The target is a tail fiber assembly protein from Pseudomonadota, possibly a single domain of it.

Target sequence: MPDDFDGEPGKARYDGSQWVPYADLGAAKANNQATRDTLLVVAALRIAPLQDASDLGTATDADVATLKAWKQYRVAVSRVDLSSTDIMWPIPPA

Starting nanobody, numbered sequentially along the chain: DVQLQESGGGLVQAGGSLRLSCAASGSISNFLMVGWWRQAPGKEREFVARIFDGTPKELADSVKGRFTISIDSAENTLALQMNRLKPEDTAVYYCFAFRNNAYWGQGTQVTVSS

Structure prediction before any mutation:
């Protein structure tokens, strides 16, 4: 459980069996938008040089596989339903 | 797991400076991205500054030339130096880190009086 949990907004709370994140839909939605936007930026930064290597004809087989994986990740992140408080964020490529 | 703790917020007059710090429980150099976001009352959380995988730092247009982001590897902290503060910079500032999961700090209040 979180060391500093006290039931305040923006912290995890105890539901009788486990610690769960704060579930105020307004606050959760705002944080989830920032999270998704940030993950999209992460994906774009990983994709850009791999796409350049592909465009220039210098991509290795590993580059091509990694590029595909990051593109799949970016699509999955873009499709996350932000209205839920129980979002399961896609796992990024290794 | 990973915990982020912001410090350094406070009240300052317009034109003044503040330095925010974010302490991480894990090695901050292991994160793919670290950065600062802020949220003003009634507004959505917005990007301020980030460092991605050791590449050039990026700052939001509204803070370019006034804010500087840096990592102190010895202290294992992420810092945001804020100069020439404006009332429009008033917000709760959140530290963010990403490797396999996204982590947010609890926030530190910055208030800039006119």
């Amino acid at each position: 459980m979180p060391d500093d949990f006290d039931g305040e907004p923006g912290k995890a709370r105890y539901d009788g069996s486990q610690w769960v994140p704060y579930a105020d839909l307004g606050a959760a939605k705002a944080n989830n938008q920032a999270t998704r936007d940030t993950l999209l930026v992460v994906a774009a930064l990983r994709i850009a040089p791999l796409q350049d290597a592909s465009d220039l004809g210098t991509a290795t087989d590993a580059d091509v596989a990694t590029l595909k994986a990051w593109k799949q990740y970016r699509v999955a992140v873009s499709r996350v339903d932000l209205s839920s408080t129980d979002i399961m964020w896609p796992i990024p490529p290794a | 797991d990973v915990q982020l703790q912001e410090s350094g917020g406070g009240l300052v007059q317009a034109g003044g400076s503040l330095r925010l710090s974010c302490a991480a429980s894990g090695s901050i150099s292991n994160f793919l991205m670290v950065g600062w976001w802020r949220q003003a009352p009634g507004k959505e959380r917005e990007f301020v500054a980030r460092i991605f995988d050791g590449t050039p730092k990026e700052l939001a247009d509204s803070v370019k030339g006034r804010f500087t982001i840096s990592i102190d590897s010895a202290e294992n902290t992420l810092a945001l130096q804020m100069n020439r503060l404006k009332p429009e910079d008033t917000a709760v500032y959140y530290c963010f880190a990403f490797r396999n999961n996204a982590y947010w700090g609890q926030g530190t209040q910055v208030t800039v009086s006119s």

Every structure and effect described here comes from computational prediction, and none has been measured in the laboratory.

The triple mutant F52W, D53E, F98L is a poorer predicted binder than the starting nanobody, which serves as the reference until a mutant improves on it. In the reference, CDR2 residue Phe52 lies against target Val42, Leu45 and Arg46, and its neighbor Asp53 forms a salt bridge with that arginine. Phe98, in CDR3, rests on target Leu39, Val42 and Pro92. The mutant cannot be placed reliably on the target, and the three effects cannot be separated.

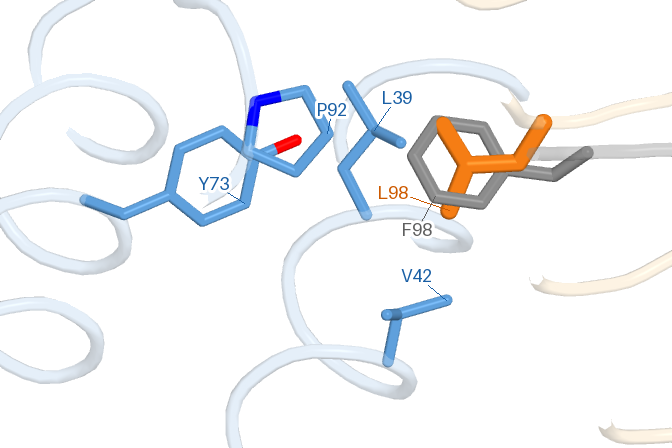
The F98L substitution near target Leu39, Val42, Tyr73 and Pro92, with the old side chain in gray, the new one in orange and target residues in blue. Dashes in these pictures mark polar contacts in a single prediction; the text goes by what most predictions agree on, which may be fewer bonds.

With F52N alone, predicted affinity falls. Asparagine replaces the ring that covers target Val42, Leu45 and Arg46 with a short polar amide, and no dependable binding mode emerges. The loss of nonpolar surface against this part of the target helix is a likely cause.

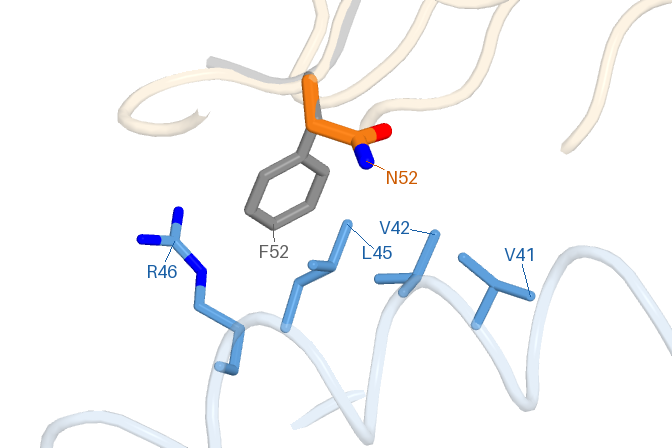
F52N laid onto the reference pose, with target Val41, Val42, Leu45 and Arg46.

Combining L32Y and M33L in CDR1 with F52Q leaves predicted affinity about unchanged, and the reference stays. The nanobody shifts: Tyr32 and Gln52 keep only target Val42 of their earlier partners, Leu33 meets target Thr38 instead of Val42, and the Asp53 salt bridge disappears. New contacts, including nanobody Trp37 with target Ala34 and nanobody Phe98 with target Trp89, may offset these losses.

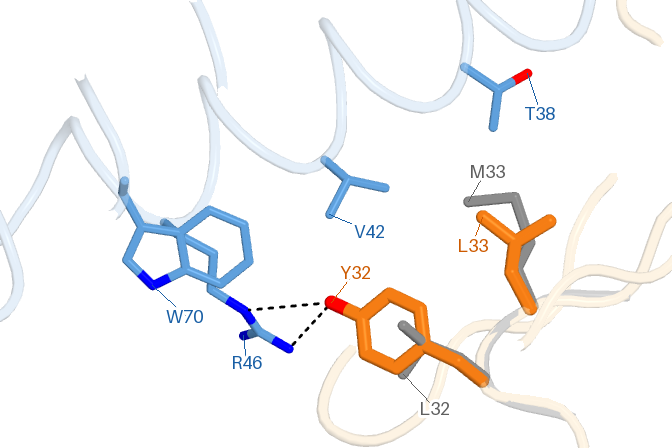
L32Y and M33L, with the old binder laid onto the new pose, near target Thr38, Val42, Arg46 and Trp70.

The mutant carrying F52Y, G54Y and N100G scores below the reference. It adds a hydroxyl to the ring facing target Val42, Leu45 and Arg46, and puts a large side chain at a CDR2 position with no consistent target contact. It also removes a CDR3 side chain that only grazes target Pro92. The modelled complex is too uncertain to show which substitution matters.

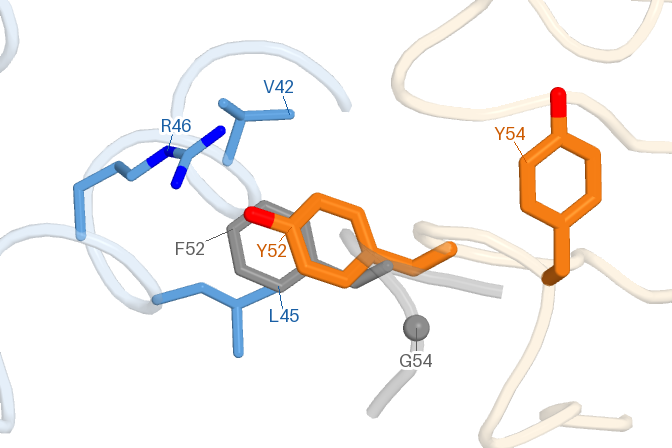
F52Y and G54Y, with target Val42, Leu45 and Arg46.

For F98Y, the predicted effect is negative. The original ring sits among nonpolar target residues Leu39, Val42 and Pro92, and adding a hydroxyl leaves the nanobody without a well-defined position. A buried hydroxyl needs a hydrogen-bond partner, which the surrounding sequence may not allow it to reach here.

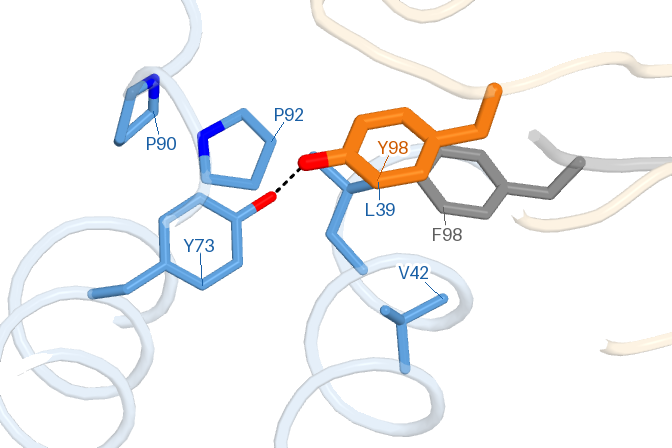
F98Y beside target Leu39, Val42, Tyr73, Pro90 and Pro92.

M33L on its own gives a better predicted binder, which becomes the reference. Met33 contacts target Val42, whereas Leu33 spans both Thr38 and Val42, one helical turn apart. The branched, less flexible side chain may fit this surface more closely. The nanobody shifts, at the cost of contacts between its Leu32 and target Arg46 and between its framework Arg45 and target Ala34.

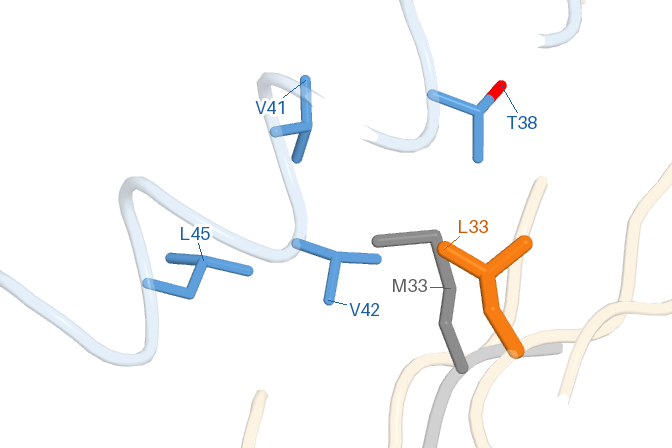
M33L with target Thr38, Val41, Val42 and Leu45.

Predicted affinity falls sharply with L33N, R99M and N100F together, and no reliable complex is obtained. In the reference, CDR3 residues Arg99 and Asn100 only skim the target loop around Pro92, while Leu33 sits firmly on target Thr38 and Val42. The polar substitution at 33 is therefore the main suspect, although this mutant does not isolate it.

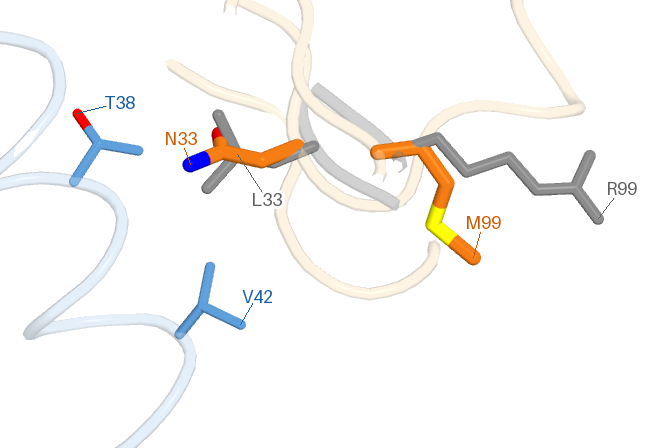
L33N and R99M laid onto the reference pose, with target Thr38 and Val42.

The F98V mutant is a poorer predicted binder. Phe98 reaches target Leu39 on the helix and Pro92 in the loop, and with valine the docking becomes uncertain. Valine is still hydrophobic but probably too short to bridge the two.

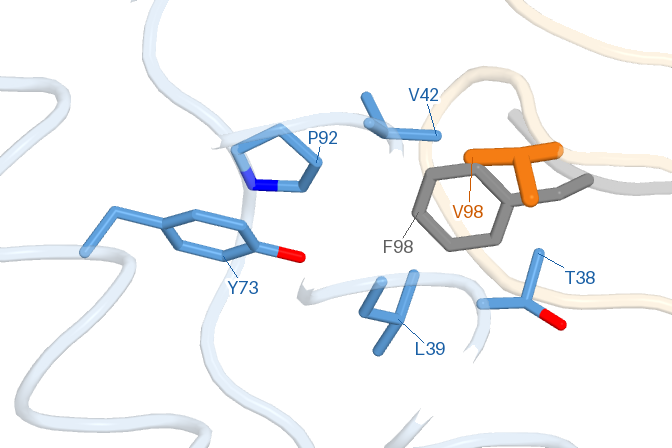
F98V with target Thr38, Leu39, Val42, Tyr73 and Pro92.

A102P, in CDR3, scores above the reference and is carried forward. Ala102 makes only marginal contact with target Thr35, whereas Pro102 settles against both Thr35 and Trp89. Proline rings often pair well with aromatic side chains, and the constrained backbone may also steady the nanobody loop.

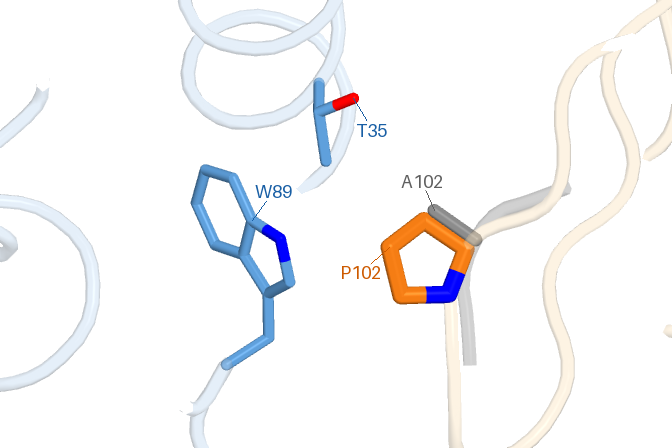
A102P beside target Thr35 and Trp89.

As a single substitution, L33N has a strongly negative predicted effect. The leucine contacts with target Thr38 and Val42 give way to an unresolved binding mode. Because asparagine is close to leucine in size, its polarity is the likelier problem. This substitution could by itself account for the earlier result with L33N, R99M and N100F.

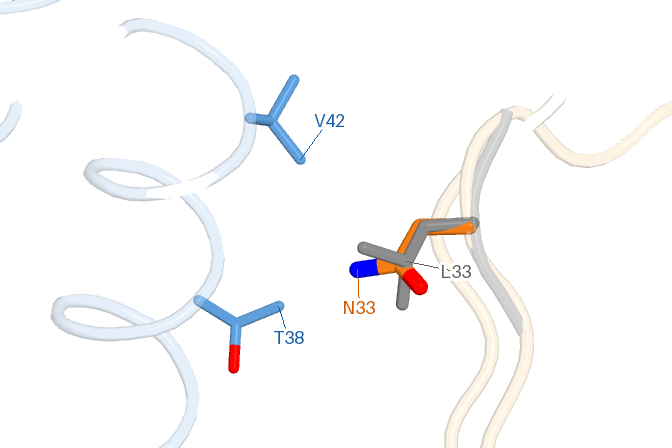
L33N laid onto the reference pose, near target Thr38 and Val42.

F52Y, R99Y and P102A together yield a much poorer predicted binder. Tyr52 keeps the contacts with target Val42, Leu45 and Arg46 and even adds a hydrogen bond to Arg46, while Tyr99 remains as peripheral to target Pro92 as arginine is. Returning to Ala102 gives up target Trp89. That reversal probably contributes, but the contacts do not clearly explain the size of the drop.

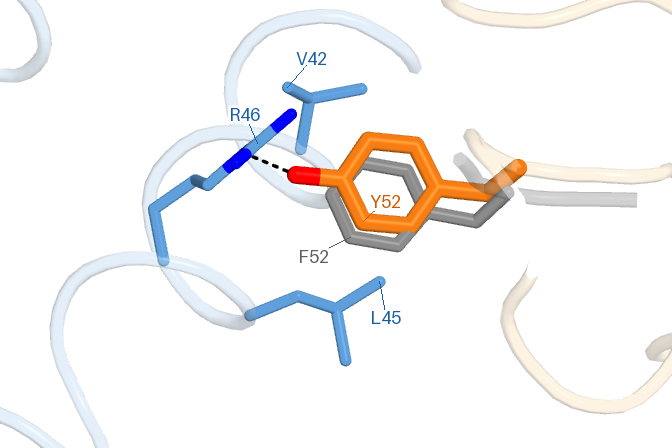
F52Y with target Val42, Leu45 and Arg46.

The predicted effect of N100R is neutral, so Asn100 is retained. The asparagine now rests against target Ile91, whereas arginine brushes Pro90, Ile91 and Pro92 without settling on any. Nanobody Arg45 also loses its contact with target Ala30. Position 100 appears to lie at the rim of the interface, where a long charged side chain is tolerated.

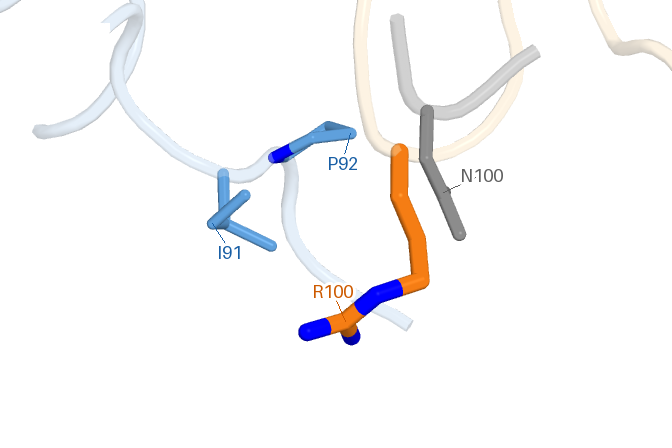
N100R near target Ile91 and Pro92.

L33Q scores far below the reference, and its position on the target cannot be established. Glutamine is longer than asparagine and resembles the original methionine in shape, yet it also fails to replace leucine against target Thr38 and Val42. The two amide mutants together suggest that this site favors a nonpolar side chain.

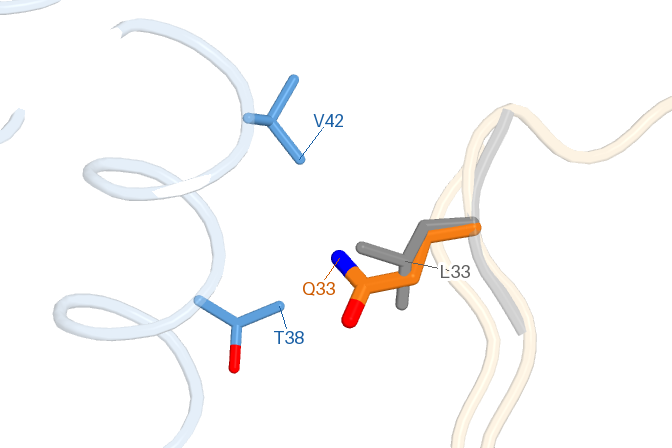
L33Q laid onto the reference pose, with target Thr38 and Val42.

With F96Y, at the base of CDR3, predicted affinity falls steeply. Phe96 lies against target Thr38, but Tyr96 only grazes Thr35 and Thr38, and framework Trp104 loses its hydrogen bond to target Thr35. Nanobody Leu32 gains a contact with target Pro92, and Asp53 a backbone hydrogen bond with target Arg46, but these do not compensate. The added hydroxyl may disturb the close fit against the helix.

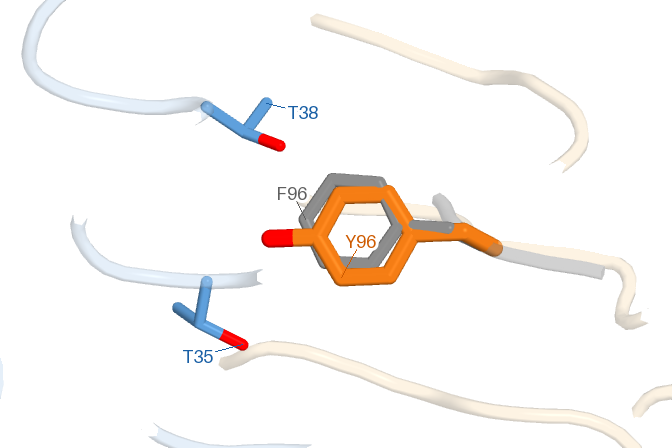
F96Y beside target Thr35 and Thr38.

R50K, F52L and F98Y in combination make a better predicted binder, and all three pass into the reference. In CDR2, Lys50 just reaches target Val41, as arginine does, and Leu52 keeps target Val42 and Leu45 while releasing Arg46. Tyr98 retains target Leu39 and Pro92 and adds a hydrogen bond to target Tyr73. Elsewhere, nanobody Leu32 meets target Pro92, Asp53 gains a backbone hydrogen bond with target Arg46, and Trp104 bonds to the backbone of target Asn31.

F98Y alone lowers predicted affinity in the starting nanobody, so its effect appears to depend on context. The smaller CDR2 side chains, or the previously adopted Leu33 and Pro102, may let the hydroxyl find its partner. None of the three substitutions can be credited individually.

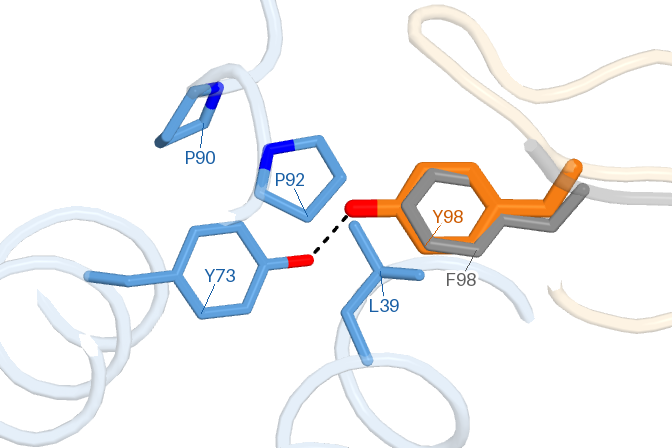
F98Y with target Leu39, Tyr73, Pro90 and Pro92.

K50T has a negative predicted effect. Threonine loses even the light contact that lysine makes with target Val41, and the hydrogen bond from nanobody Trp104 to the backbone of target Asn31 also goes. A long side chain at 50 may help orient the nanobody, although so slight a contact is an incomplete explanation.

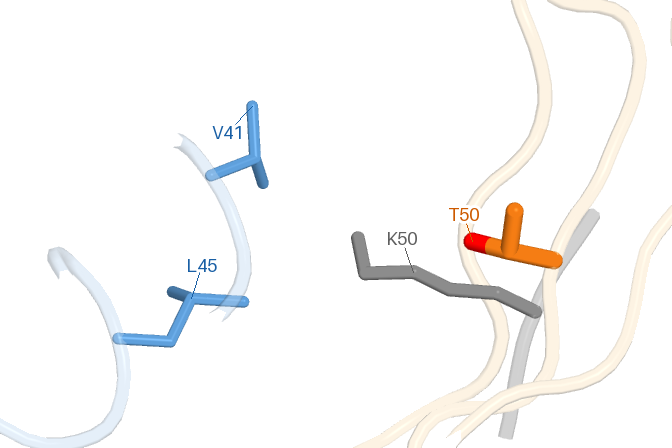
K50T near target Val41 and Leu45.

The mutant with L32V, D53N and Y98F scores well below the reference, by a large margin. Val32 leaves target Pro92 and only skims Val42 and Arg46, while Asn53 lacks both the negative charge and the backbone hydrogen bond with target Arg46. Phe98 still contacts target Leu39 and Pro92 but cannot hydrogen bond to Tyr73. Nanobody Arg45 and Asn100 also lose target Ala30 and Ile91, respectively. The drop may reflect several of these losses.

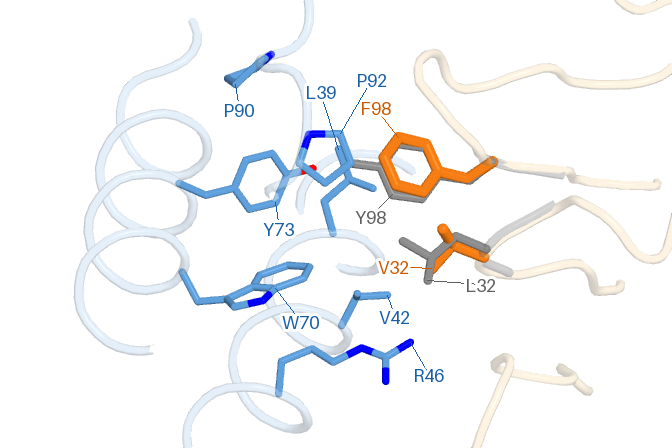
Y98F and L32V, with target Leu39, Val42, Arg46, Trp70, Tyr73, Pro90 and Pro92.

P102F produces a far poorer predicted binder, with no trustworthy placement on the target. Proline fits against target Thr35 and Trp89, where phenylalanine is probably too bulky and also removes the backbone constraint. Alanine, proline and phenylalanine together point to a small space that proline fills well.

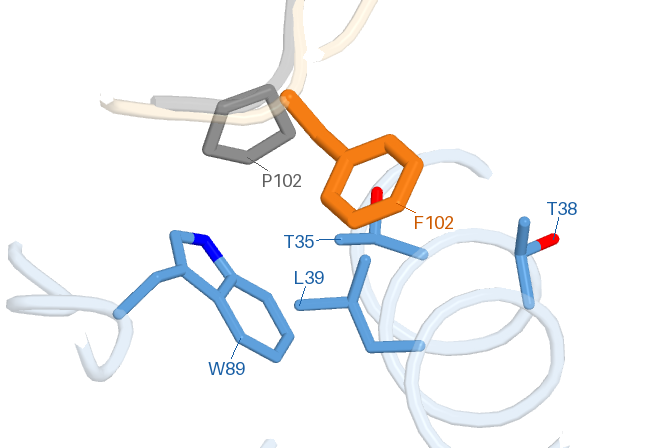
P102F laid onto the reference pose, with target Thr35, Thr38, Leu39 and Trp89.

Predicted affinity falls a long way with F96K, Y98T and R99K, and the binding mode is left undefined. Lys96 brings a charge to a position that now lightly touches target Thr35 and Thr38. Thr98 removes the ring that contacts target Leu39 and Pro92 and bonds to Tyr73, while R99K is a conservative change at the edge of target Pro92. The loss of the two aromatic rings is a plausible cause, though neither is isolated here.

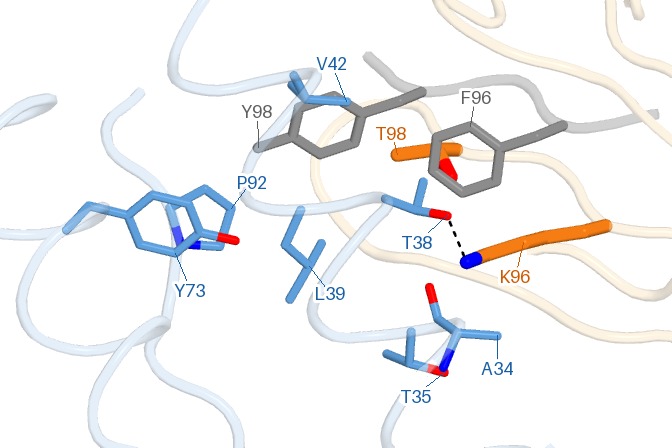
Y98T and F96K, with target Ala34, Thr35, Thr38, Leu39, Val42, Tyr73 and Pro92.

The best design overall carries M33L, R50K, F52L, F98Y and A102P. It is a far better predicted binder than the starting nanobody, and its modelled interface is of moderate confidence.

Final sequence: DVQLQESGGGLVQAGGSLRLSCAASGSISNFLLVGWWRQAPGKEREFVAKILDGTPKELADSVKGRFTISIDSAENTLALQMNRLKPEDTAVYYCFAYRNNPYWGQGTQVTVSS

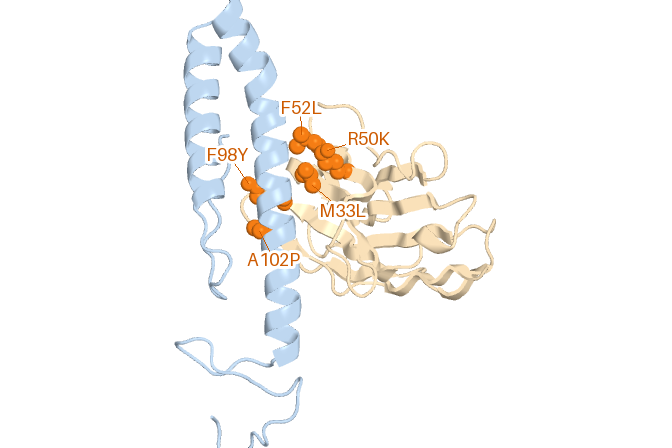
The whole final complex, with the target in pale blue, the nanobody in pale orange and side chains that differ from the start as orange spheres.

The predictions favor a binder that covers the target helix from Ala30 to Arg46 and reaches the loop from Trp89 to Pro92, mostly with closely fitting nonpolar side chains. On the nanobody, they favor leucine at 33 against target Thr38, proline at 102 against target Thr35 and Trp89, and a hydrophobic residue at 52 against target Val42 and Leu45. Position 98 is best served by an aromatic ring between target Leu39 and Pro92. Tyrosine there can bond to target Tyr73, but it is favored only in the design that also has Lys50 and Leu52.

Nanobody Trp37, Arg45 and Trp104, never varied, hold the helix from target Ala30 to Thr38, with hydrogen bonds to Asn31 and Thr35. Nanobody Leu32 and Asp53 add contacts with target Pro92 and Arg46, and position 100 tolerates either asparagine or arginine. The predictions argue against amides at 33, asparagine at 52, threonine at 50, tyrosine in place of Phe96, a short side chain at 98 and a bulky ring at 102.